Client: How does a binder grip a site that sets exposed hydrophobic side chains among glutamates, beside a glycine-rich tail? My target is the molybdopterin synthase sulfur carrier subunit from Bacillales.

Target sequence: MIKVLFFAGMQEAAGTSEMTWDRETVTVEEVRKHVQEVYPQLVQAGVVPVAVNEEFAGEEDPVQAGDTVAFIPPVSGG

Starting nanobody: QVQLQESGGGLVQAGGSLRLSCAASGSISSALLVGWYRQAPGKQRELVAAIIFGRLILYANSVKGRFTISRDNAANTVYLQMNSLKPEDTAVYYCNVGRRDSSGELYDYWGQGTQVTVSS

Predicted structure:
């Protein structure tokens, strides 16, 4: 299970602070696409900074089961 | 439940400085995110600065090199030092804290906002 955290305006837009994804290994880019599929209203999910296990991560960085991915939005929807 | 109260806003001339404070009614040492957002009239609320996971620091490009976020965990207070202020920095500034409660749920807390007005 990969855990995804939403803060600030993304949490408000998603209607939840967290989601999970049952995958073994993916990339940050794949996590972004999946988040946009589940929550199409999170239009900024493709561009905002992402941290994997409390480290800023690039698009091709691996994300594994047990990892936490945090989306840090630069623009709040409120 | 955490309550947040901002202070330190006001009117300042361009090129001046202000220091914003955000006093929290509970501990912020375990907060996953502490930060500052701002909203100018007719615009969306935008991130200014954040401390994430207690160590990652993010700034909006428009404020890099001019603003500094910091915190004092013993005082449960978050700060924003704003230097070289520009009229474009005029906005209501909001403190934001993302923290898990005792149930493990992540909650987002917002202050009431403090007005910063930068005259040219």
């Amino acid at each position: 299970m990969i855990k995804v955290l939403f803060f600030a305006g993304m949490q408000e837009a998603a209607g939840t602070s967290e989601m999970t994804w049952d995958r073994e290994t993916v990339t940050v880019e794949e996590v972004r696409k999946h988040v946009q599929e589940v929550y199409p209203q999170l239009v900024q999910a493709g561009v905002v900074p992402v941290a994997v296990n409390e480290e800023f991560a690039g698009e091709e960085d691996p994300v594994q089961a047990g990892d936490t991915v945090a989306f840090i939005p630069p623009v709040s929807g409120g | 439940q955490v309550q947040l109260q901002e202070s330190g806003g006001g009117l300042v001339q361009a090129g001046g400085s202000l220091r914003l404070s955000c006093a929290a009614s509970g501990s912020i040492s375990s907060a996953l995110l502490v930060g500052w957002y701002r909203q100018a009239p007719g615009k969306q609320r935008e991130l200014v600065a954040a401390i994430i996971f207690g160590r990652l620091i993010l700034y909006a490009n428009s404020v890099k090199g001019r603003f500094t976020i910091s915190r004092d965990n013993a005082a449960n207070t978050v700060y924003l030092q704003m230097n070289s202020l520009k009229p474009e920095d005029t906005a209501v500034y909001y403190c934001n804290v993302g923290r898990r409660d005792s149930s493990g749920e992540l909650y987002d807390y917002w202050g009431q906002g403090t007005q910063v007005t930068v005259s040219s």

Consultant: It has to cover greasy surface while accommodating charges and backbone groups that would otherwise bind water. All structures and outcomes here are computed, not measured. Numbering runs sequentially along each chain, with no antibody scheme.

Client: Does mutating the binder's isoleucine 52 to methionine and arginine 100 to tyrosine make it stick better?

Consultant: No, predicted binding worsens. Ile52 in CDR2 rests against target Ile72, and Arg100 in CDR3 forms a salt bridge with target Glu18. Tyrosine cannot replace that charge, but the design has no reliable pose, and either mutation could be responsible.

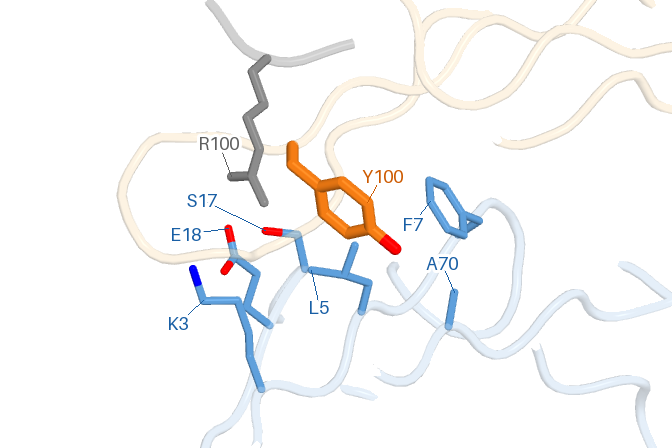
Arginine 100 to tyrosine, overlaid on the earlier pose near target Lys3 and Glu18, with the old side chain gray, the new orange and the target blue. Only one of the repeated predictions is pictured each time, with dashes for its possible hydrogen bonds; a bond that most other predictions lack is treated as absent in the text.

Client: Are leucine 32 to isoleucine and phenylalanine 53 to proline likely to strengthen binding?

Consultant: No, they are predicted to weaken it. Leu32 in CDR1 touches target Phe7, while Phe53 in CDR2 covers target Glu54 and Ala70. The new placement is uncertain; proline's lost ring surface and constrained backbone may contribute.

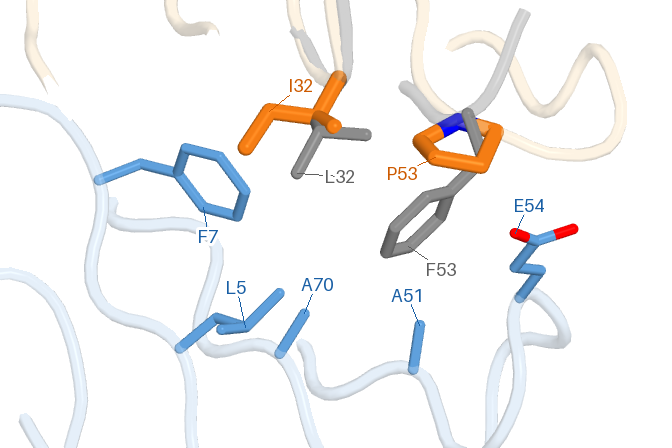
Leucine 32 to isoleucine and phenylalanine 53 to proline, overlaid on the earlier pose near target Phe7, Glu54 and Ala70.

Client: After phenylalanine 53 to tyrosine and aspartate 108 to arginine, how does the design compare?

Consultant: It is expected to bind worse than the start. Asp108 in CDR3 hydrogen-bonds to the backbone of target Ala8 but sits near Glu12, a like charge. Reversing that charge while adding a hydroxyl at 53 leaves no dependable pose to explain the loss.

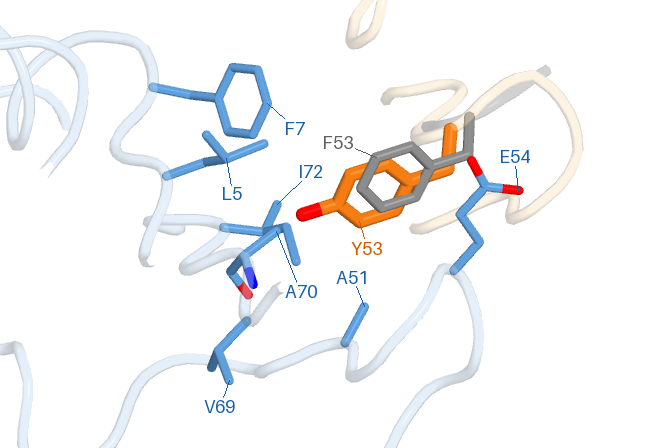
Phenylalanine 53 to tyrosine, overlaid on the earlier pose near target Leu5, Glu54 and Ala70.

Client: What is the impact of leucine 33 to phenylalanine with aspartate 108 to methionine?

Consultant: Positive, the predictions say, so this becomes the current lead. In CDR1, Leu33 reaches only target Phe7, whereas Phe33 also reaches Ala8 and Pro73. Met108 trades the hydrogen bond and charge repulsion for packing against target Phe7, Ala8 and Gln11. Binder Arg45 also pairs with target Glu12, and Phe53 meets target Phe7. Broader nonpolar coverage plausibly helps, though the mutations share the credit.

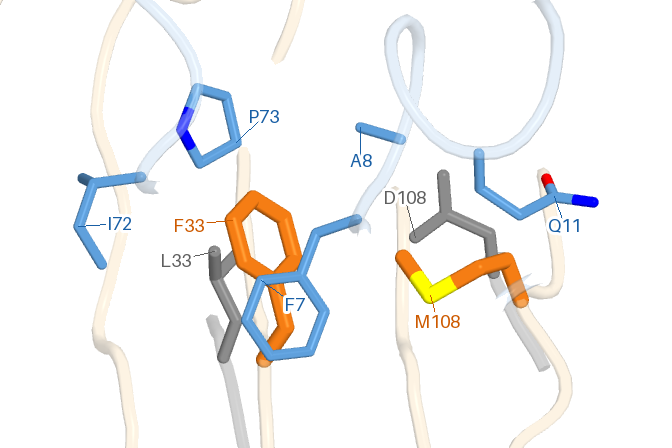
Leucine 33 to phenylalanine and aspartate 108 to methionine, with target Phe7, Ala8, Gln11 and Pro73.

Client: Does tyrosine 59 to phenylalanine improve the grip?

Consultant: No, predicted binding stays roughly level, and Tyr59 remains. Either ring at this CDR2 position only grazes target Val75, so the hydroxyl seems to matter little.

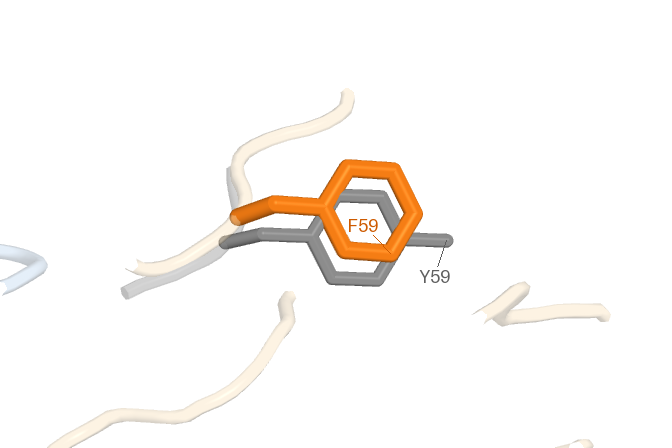
Tyrosine 59 to phenylalanine, with no target residue close enough to draw.

Client: Would leucine 106 to lysine and methionine 108 to leucine strengthen binding?

Consultant: No, they probably weaken it greatly. Leu106 in CDR3 lies against target Phe7 and Ser17, with a backbone hydrogen bond to the latter. The mutations put charge there and branching at 108, but without a credible pose their effects cannot be separated.

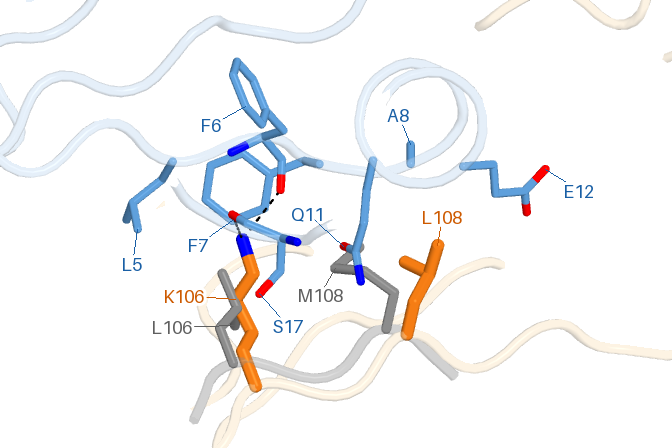
Leucine 106 to lysine and methionine 108 to leucine, near target Phe7, Gln11 and Ser17.

Client: Following phenylalanine 33 to proline and leucine 58 to phenylalanine, how does the binder compare with the current lead?

Consultant: It is predicted to bind far worse. Proline removes the ring spanning target Phe7, Ala8 and Pro73, while CDR2's Leu58, against target Ile72, becomes bulkier. Either might disturb the fit, and the new contacts are unresolved.

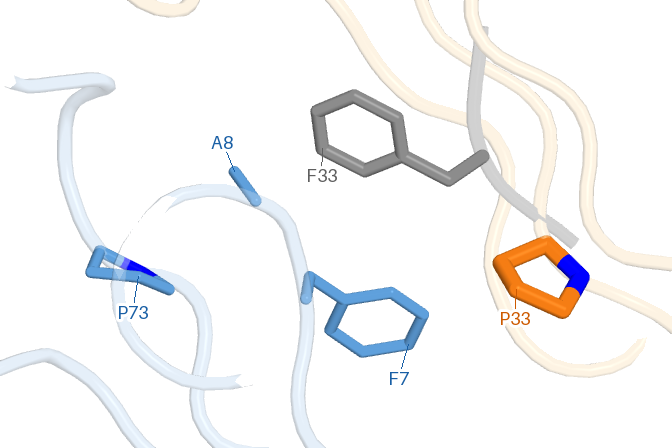
Phenylalanine 33 to proline, near target Phe7, Ala8 and Pro73.

Client: How would you describe the effect of arginine 55 to lysine?

Consultant: Negligible in the predictions, so it is not kept. Arg55 in CDR2 hydrogen-bonds to the backbone of target Glu54 and forms a salt bridge with Glu55. Lysine gives up the backbone bond but pairs with both glutamates, apparently an even trade.

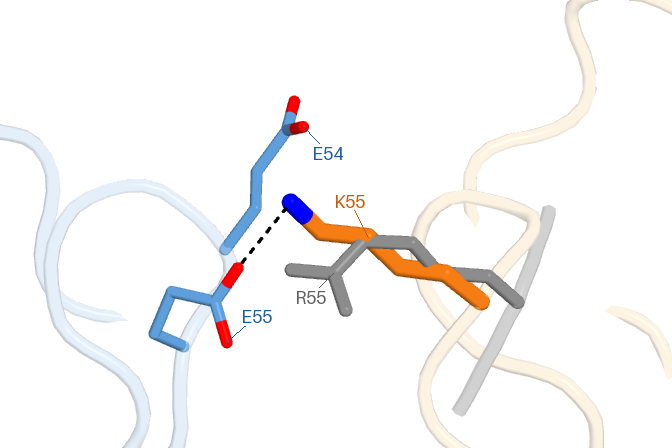
Arginine 55 to lysine, beside target Glu54 and Glu55.

Client: Does phenylalanine 53 to alanine make it stick better?

Consultant: No, predicted binding falls sharply, with no settled pose. A methyl group cannot span target Phe7, Glu54 and Ala70 as the ring does. This single mutation suggests that Phe53 is an anchor.

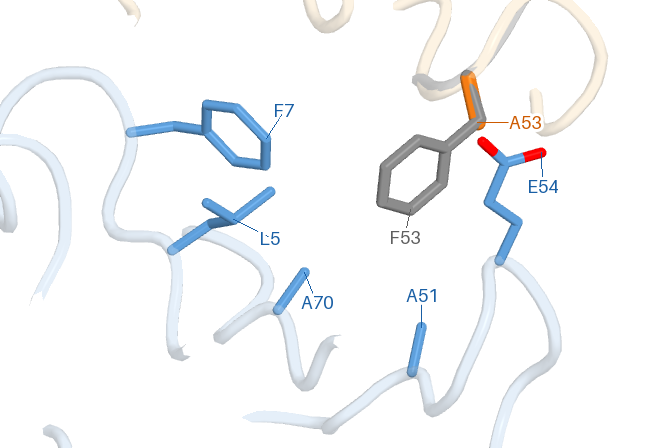
Phenylalanine 53 to alanine, overlaid on the earlier pose near target Phe7, Glu54 and Ala70.

Client: Is leucine 32 to valine likely to strengthen binding?

Consultant: No, it probably weakens it. Valine is shorter and may reach target Phe7 less well, although the pose is too uncertain to show that.

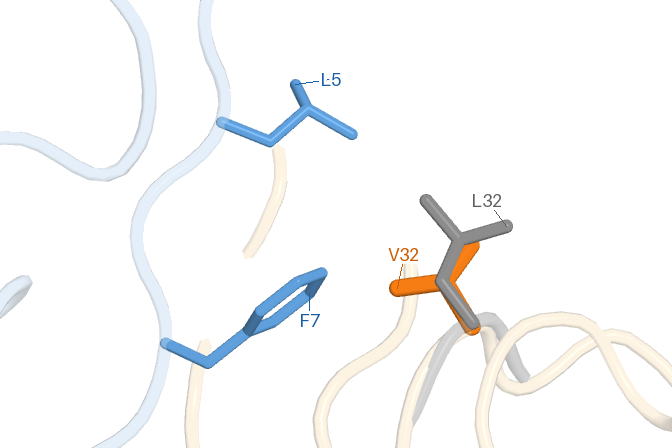
Leucine 32 to valine, near target Leu5 and Phe7.

Client: How does a design with phenylalanine 53 to threonine and arginine 55 to valine compare?

Consultant: Its expected binding is far below the current lead's. It gives up both the ring and the polar partner for target Glu54 and Glu55. No trustworthy pose emerges, but losing the ring could suffice, as alanine suggests.

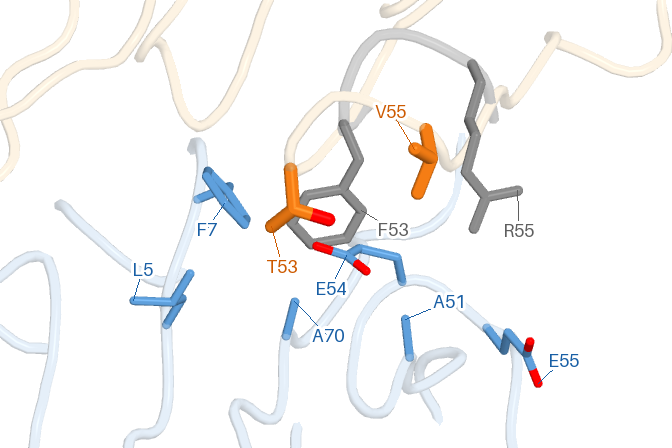
Phenylalanine 53 to threonine and arginine 55 to valine, near target Phe7, Glu54 and Glu55.

Client: What is the impact of leucine 56 to isoleucine with asparagine 96 to arginine?

Consultant: Strongly negative, most likely. Leu56 in CDR2 leans on target Phe56, and Asn96 in CDR3 just brushes target Ala8. Shifted branching or a long charged side chain could crowd the interface, but the design cannot be placed well enough to tell.

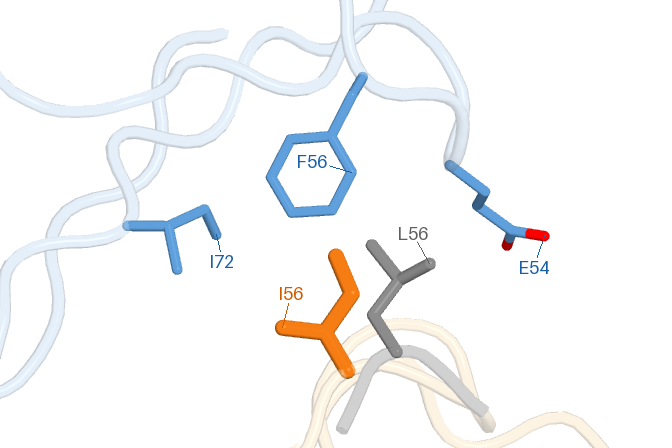
Leucine 56 to isoleucine, near target Glu54, Phe56 and Ile72.

Client: Do arginine 55 to histidine and leucine 58 to arginine improve the grip?

Consultant: Yes, predicted binding improves, and this is now the current lead. His55 keeps the bond to target Glu54's backbone and replaces the Glu55 salt bridge with a hydrogen bond. Position 58 leaves target Ile72 for the tail, where arginine lies along Val75 and hydrogen-bonds to the backbone of Gly78. Phe53 also gains target Leu5. Arginine's long stem and polar tip may suit the tail, but neither mutation is tested alone.

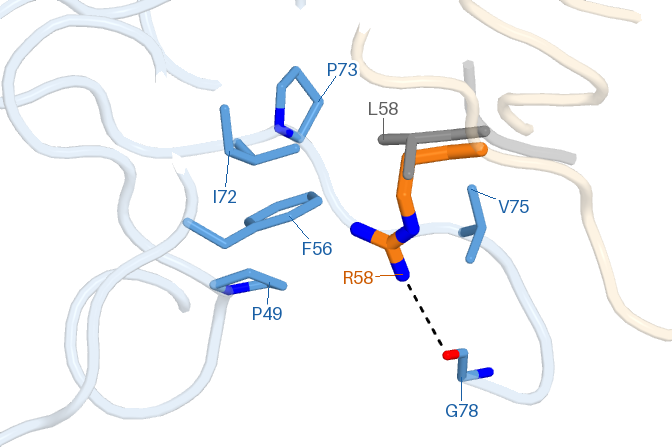
Leucine 58 to arginine, near target Ile72, Val75 and Gly78.

Client: On this background, is leucine 32 to valine likely to strengthen binding?

Consultant: No, it is again predicted to weaken it. Valine still touches target Phe7, but Phe53 loses that residue, Met108 loses target Ala8, and binder Asn61 loses its backbone bond to target Ser76. Leucine may therefore support the surrounding fit.

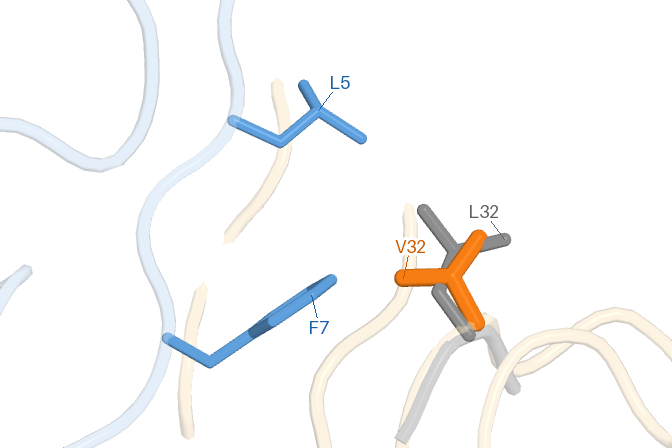
Leucine 32 to valine, beside target Leu5 and Phe7.

Client: How does leucine 106 to lysine alone compare with the current lead?

Consultant: Far worse, by prediction. Lysine still contacts target Phe7 and Ser17, and adds hydrogen bonds to Gln11 and the backbone of Phe6. However, the backbone bond to Ser17 disappears, as does Asn61's to target Ser76. The new bonds seem not to compensate.

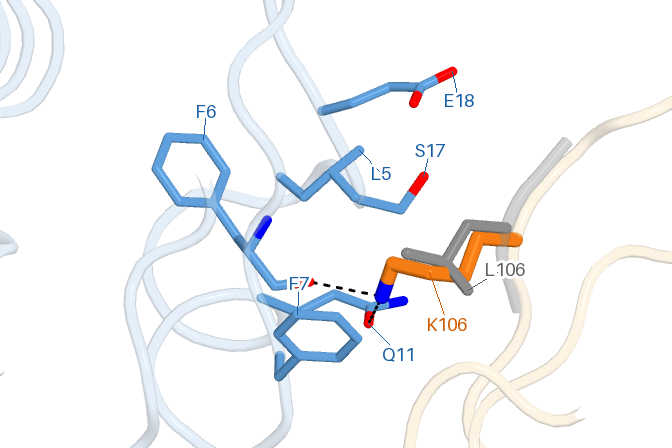
Leucine 106 to lysine, with target Phe6, Phe7, Gln11 and Ser17.

Client: And the impact of leucine 106 to tyrosine?

Consultant: Strongly negative, most likely. Tyrosine also touches target Phe7 and Ser17 without the backbone bond. Since it is uncharged, the shared problem may be that longer side chains shift the loop away from that bond.

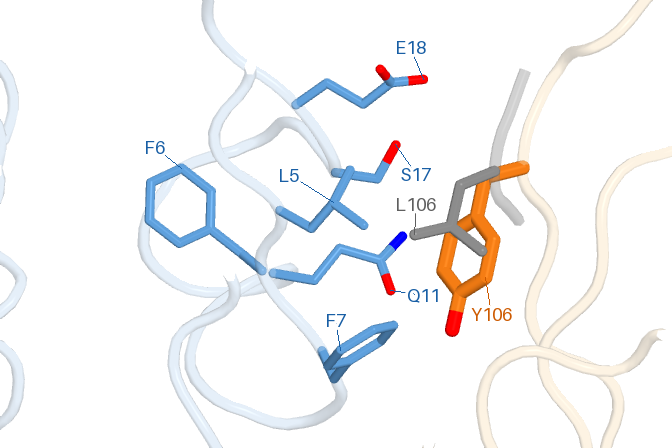
Leucine 106 to tyrosine, with target Phe7 and Ser17.

Client: Does glycine 98 to serine make it stick better?

Consultant: Yes, predicted binding improves, making this the current lead. Gly98 in CDR3 has no steady contact, whereas serine touches target Phe7 as Leu106 and Met108 leave it. Asn96 settles against target Ala8, and Met108 and Trp110 against Glu12. Serine may fill a small gap and steady the loop.

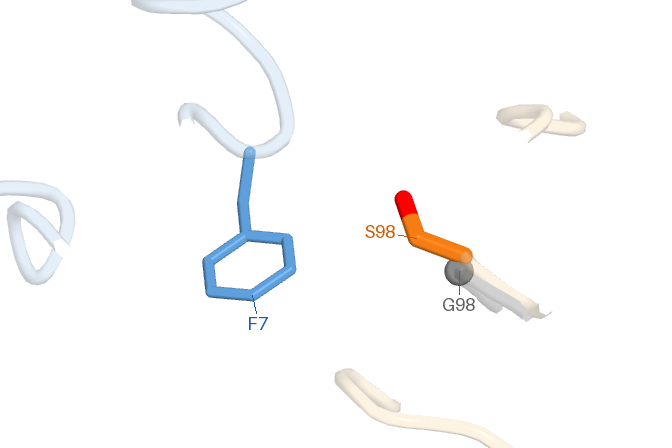
Glycine 98 to serine, beside target Phe7.

Client: Are arginine 58 to leucine and methionine 108 to aspartate likely to strengthen binding?

Consultant: No, these reversions are predicted to weaken it greatly. Leu58 keeps target Val75 and adds Phe56. Asp108 keeps target Gln11 but loses Ala8 and brings negative charge back beside Glu12. Phe33 and Asn96 also lose Ala8, and Phe53 loses target Leu5. Repulsion is a plausible cause, though not an isolated one.

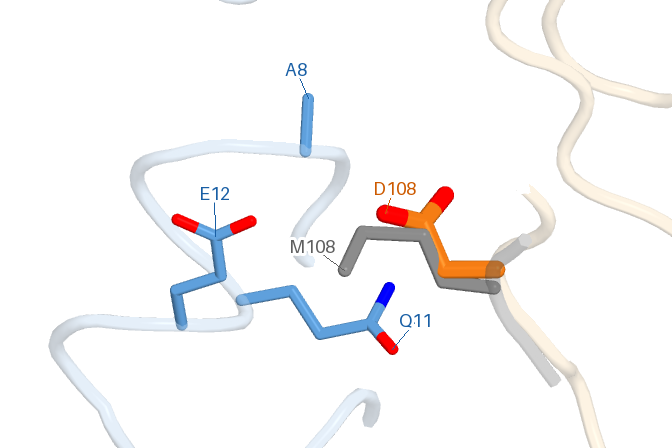
Methionine 108 to aspartate, near target Ala8, Gln11 and Glu12.

Client: Following tyrosine 107 to arginine, how does the binder compare?

Consultant: It is expected to bind comparably, so Tyr107 stays. Neither side chain at this CDR3 position holds a target contact. Binder Glu105 is no longer close to target Glu18, without evident benefit.

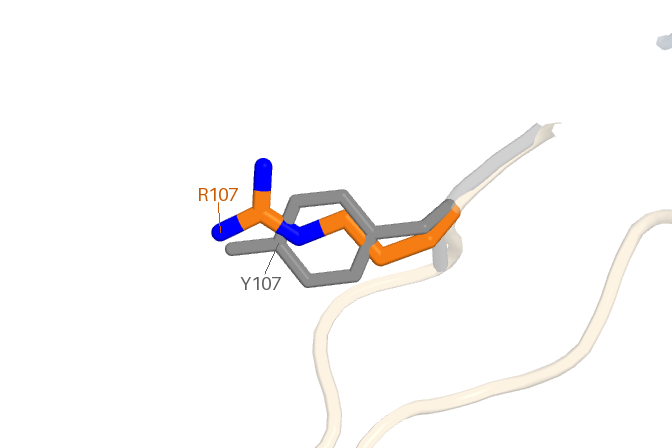
Tyrosine 107 to arginine, with no target residue close enough to draw.

Client: Which design is best overall?

Consultant: The one carrying Phe33, His55, Arg58, Ser98 and Met108. It is predicted to bind far better than the start, with a confidently modelled interface.

Its sequence is: QVQLQESGGGLVQAGGSLRLSCAASGSISSALFVGWYRQAPGKQRELVAAIIFGHLIRYANSVKGRFTISRDNAANTVYLQMNSLKPEDTAVYYCNVSRRDSSGELYMYWGQGTQVTVSS

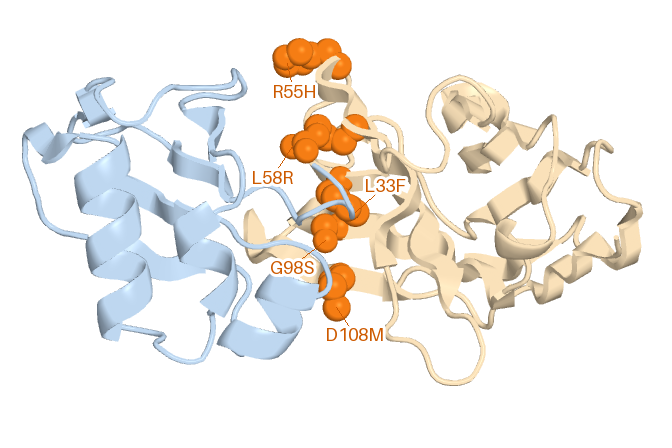
The final complex, with the target pale blue, the binder pale orange and the mutated side chains as orange spheres.

Client: So what does this target want from a binder?

Consultant: The predictions favor close, mostly nonpolar coverage of target Phe7 and Ala8, using binder Leu32, aromatic rings at 33 and 53, a small serine at 98 and an uncharged methionine at 108. Ile52 and Leu56 extend that coverage to target Ile72 and Phe56.

Around it, they favor polar partners: a hydrogen-bond donor at 55 for target Glu54 and Glu55, and Arg45 and Arg100 for Glu12 and Glu18. Arg58 and Asn61 hold the target's tail, while leucine at 106 preserves the backbone bond to Ser17. Several of these preferences rest only on paired mutations or modelled contacts.

They argue against shrinking 32 or 53, putting lysine or tyrosine at 106 and, less directly, placing an acid at 108 beside target Glu12.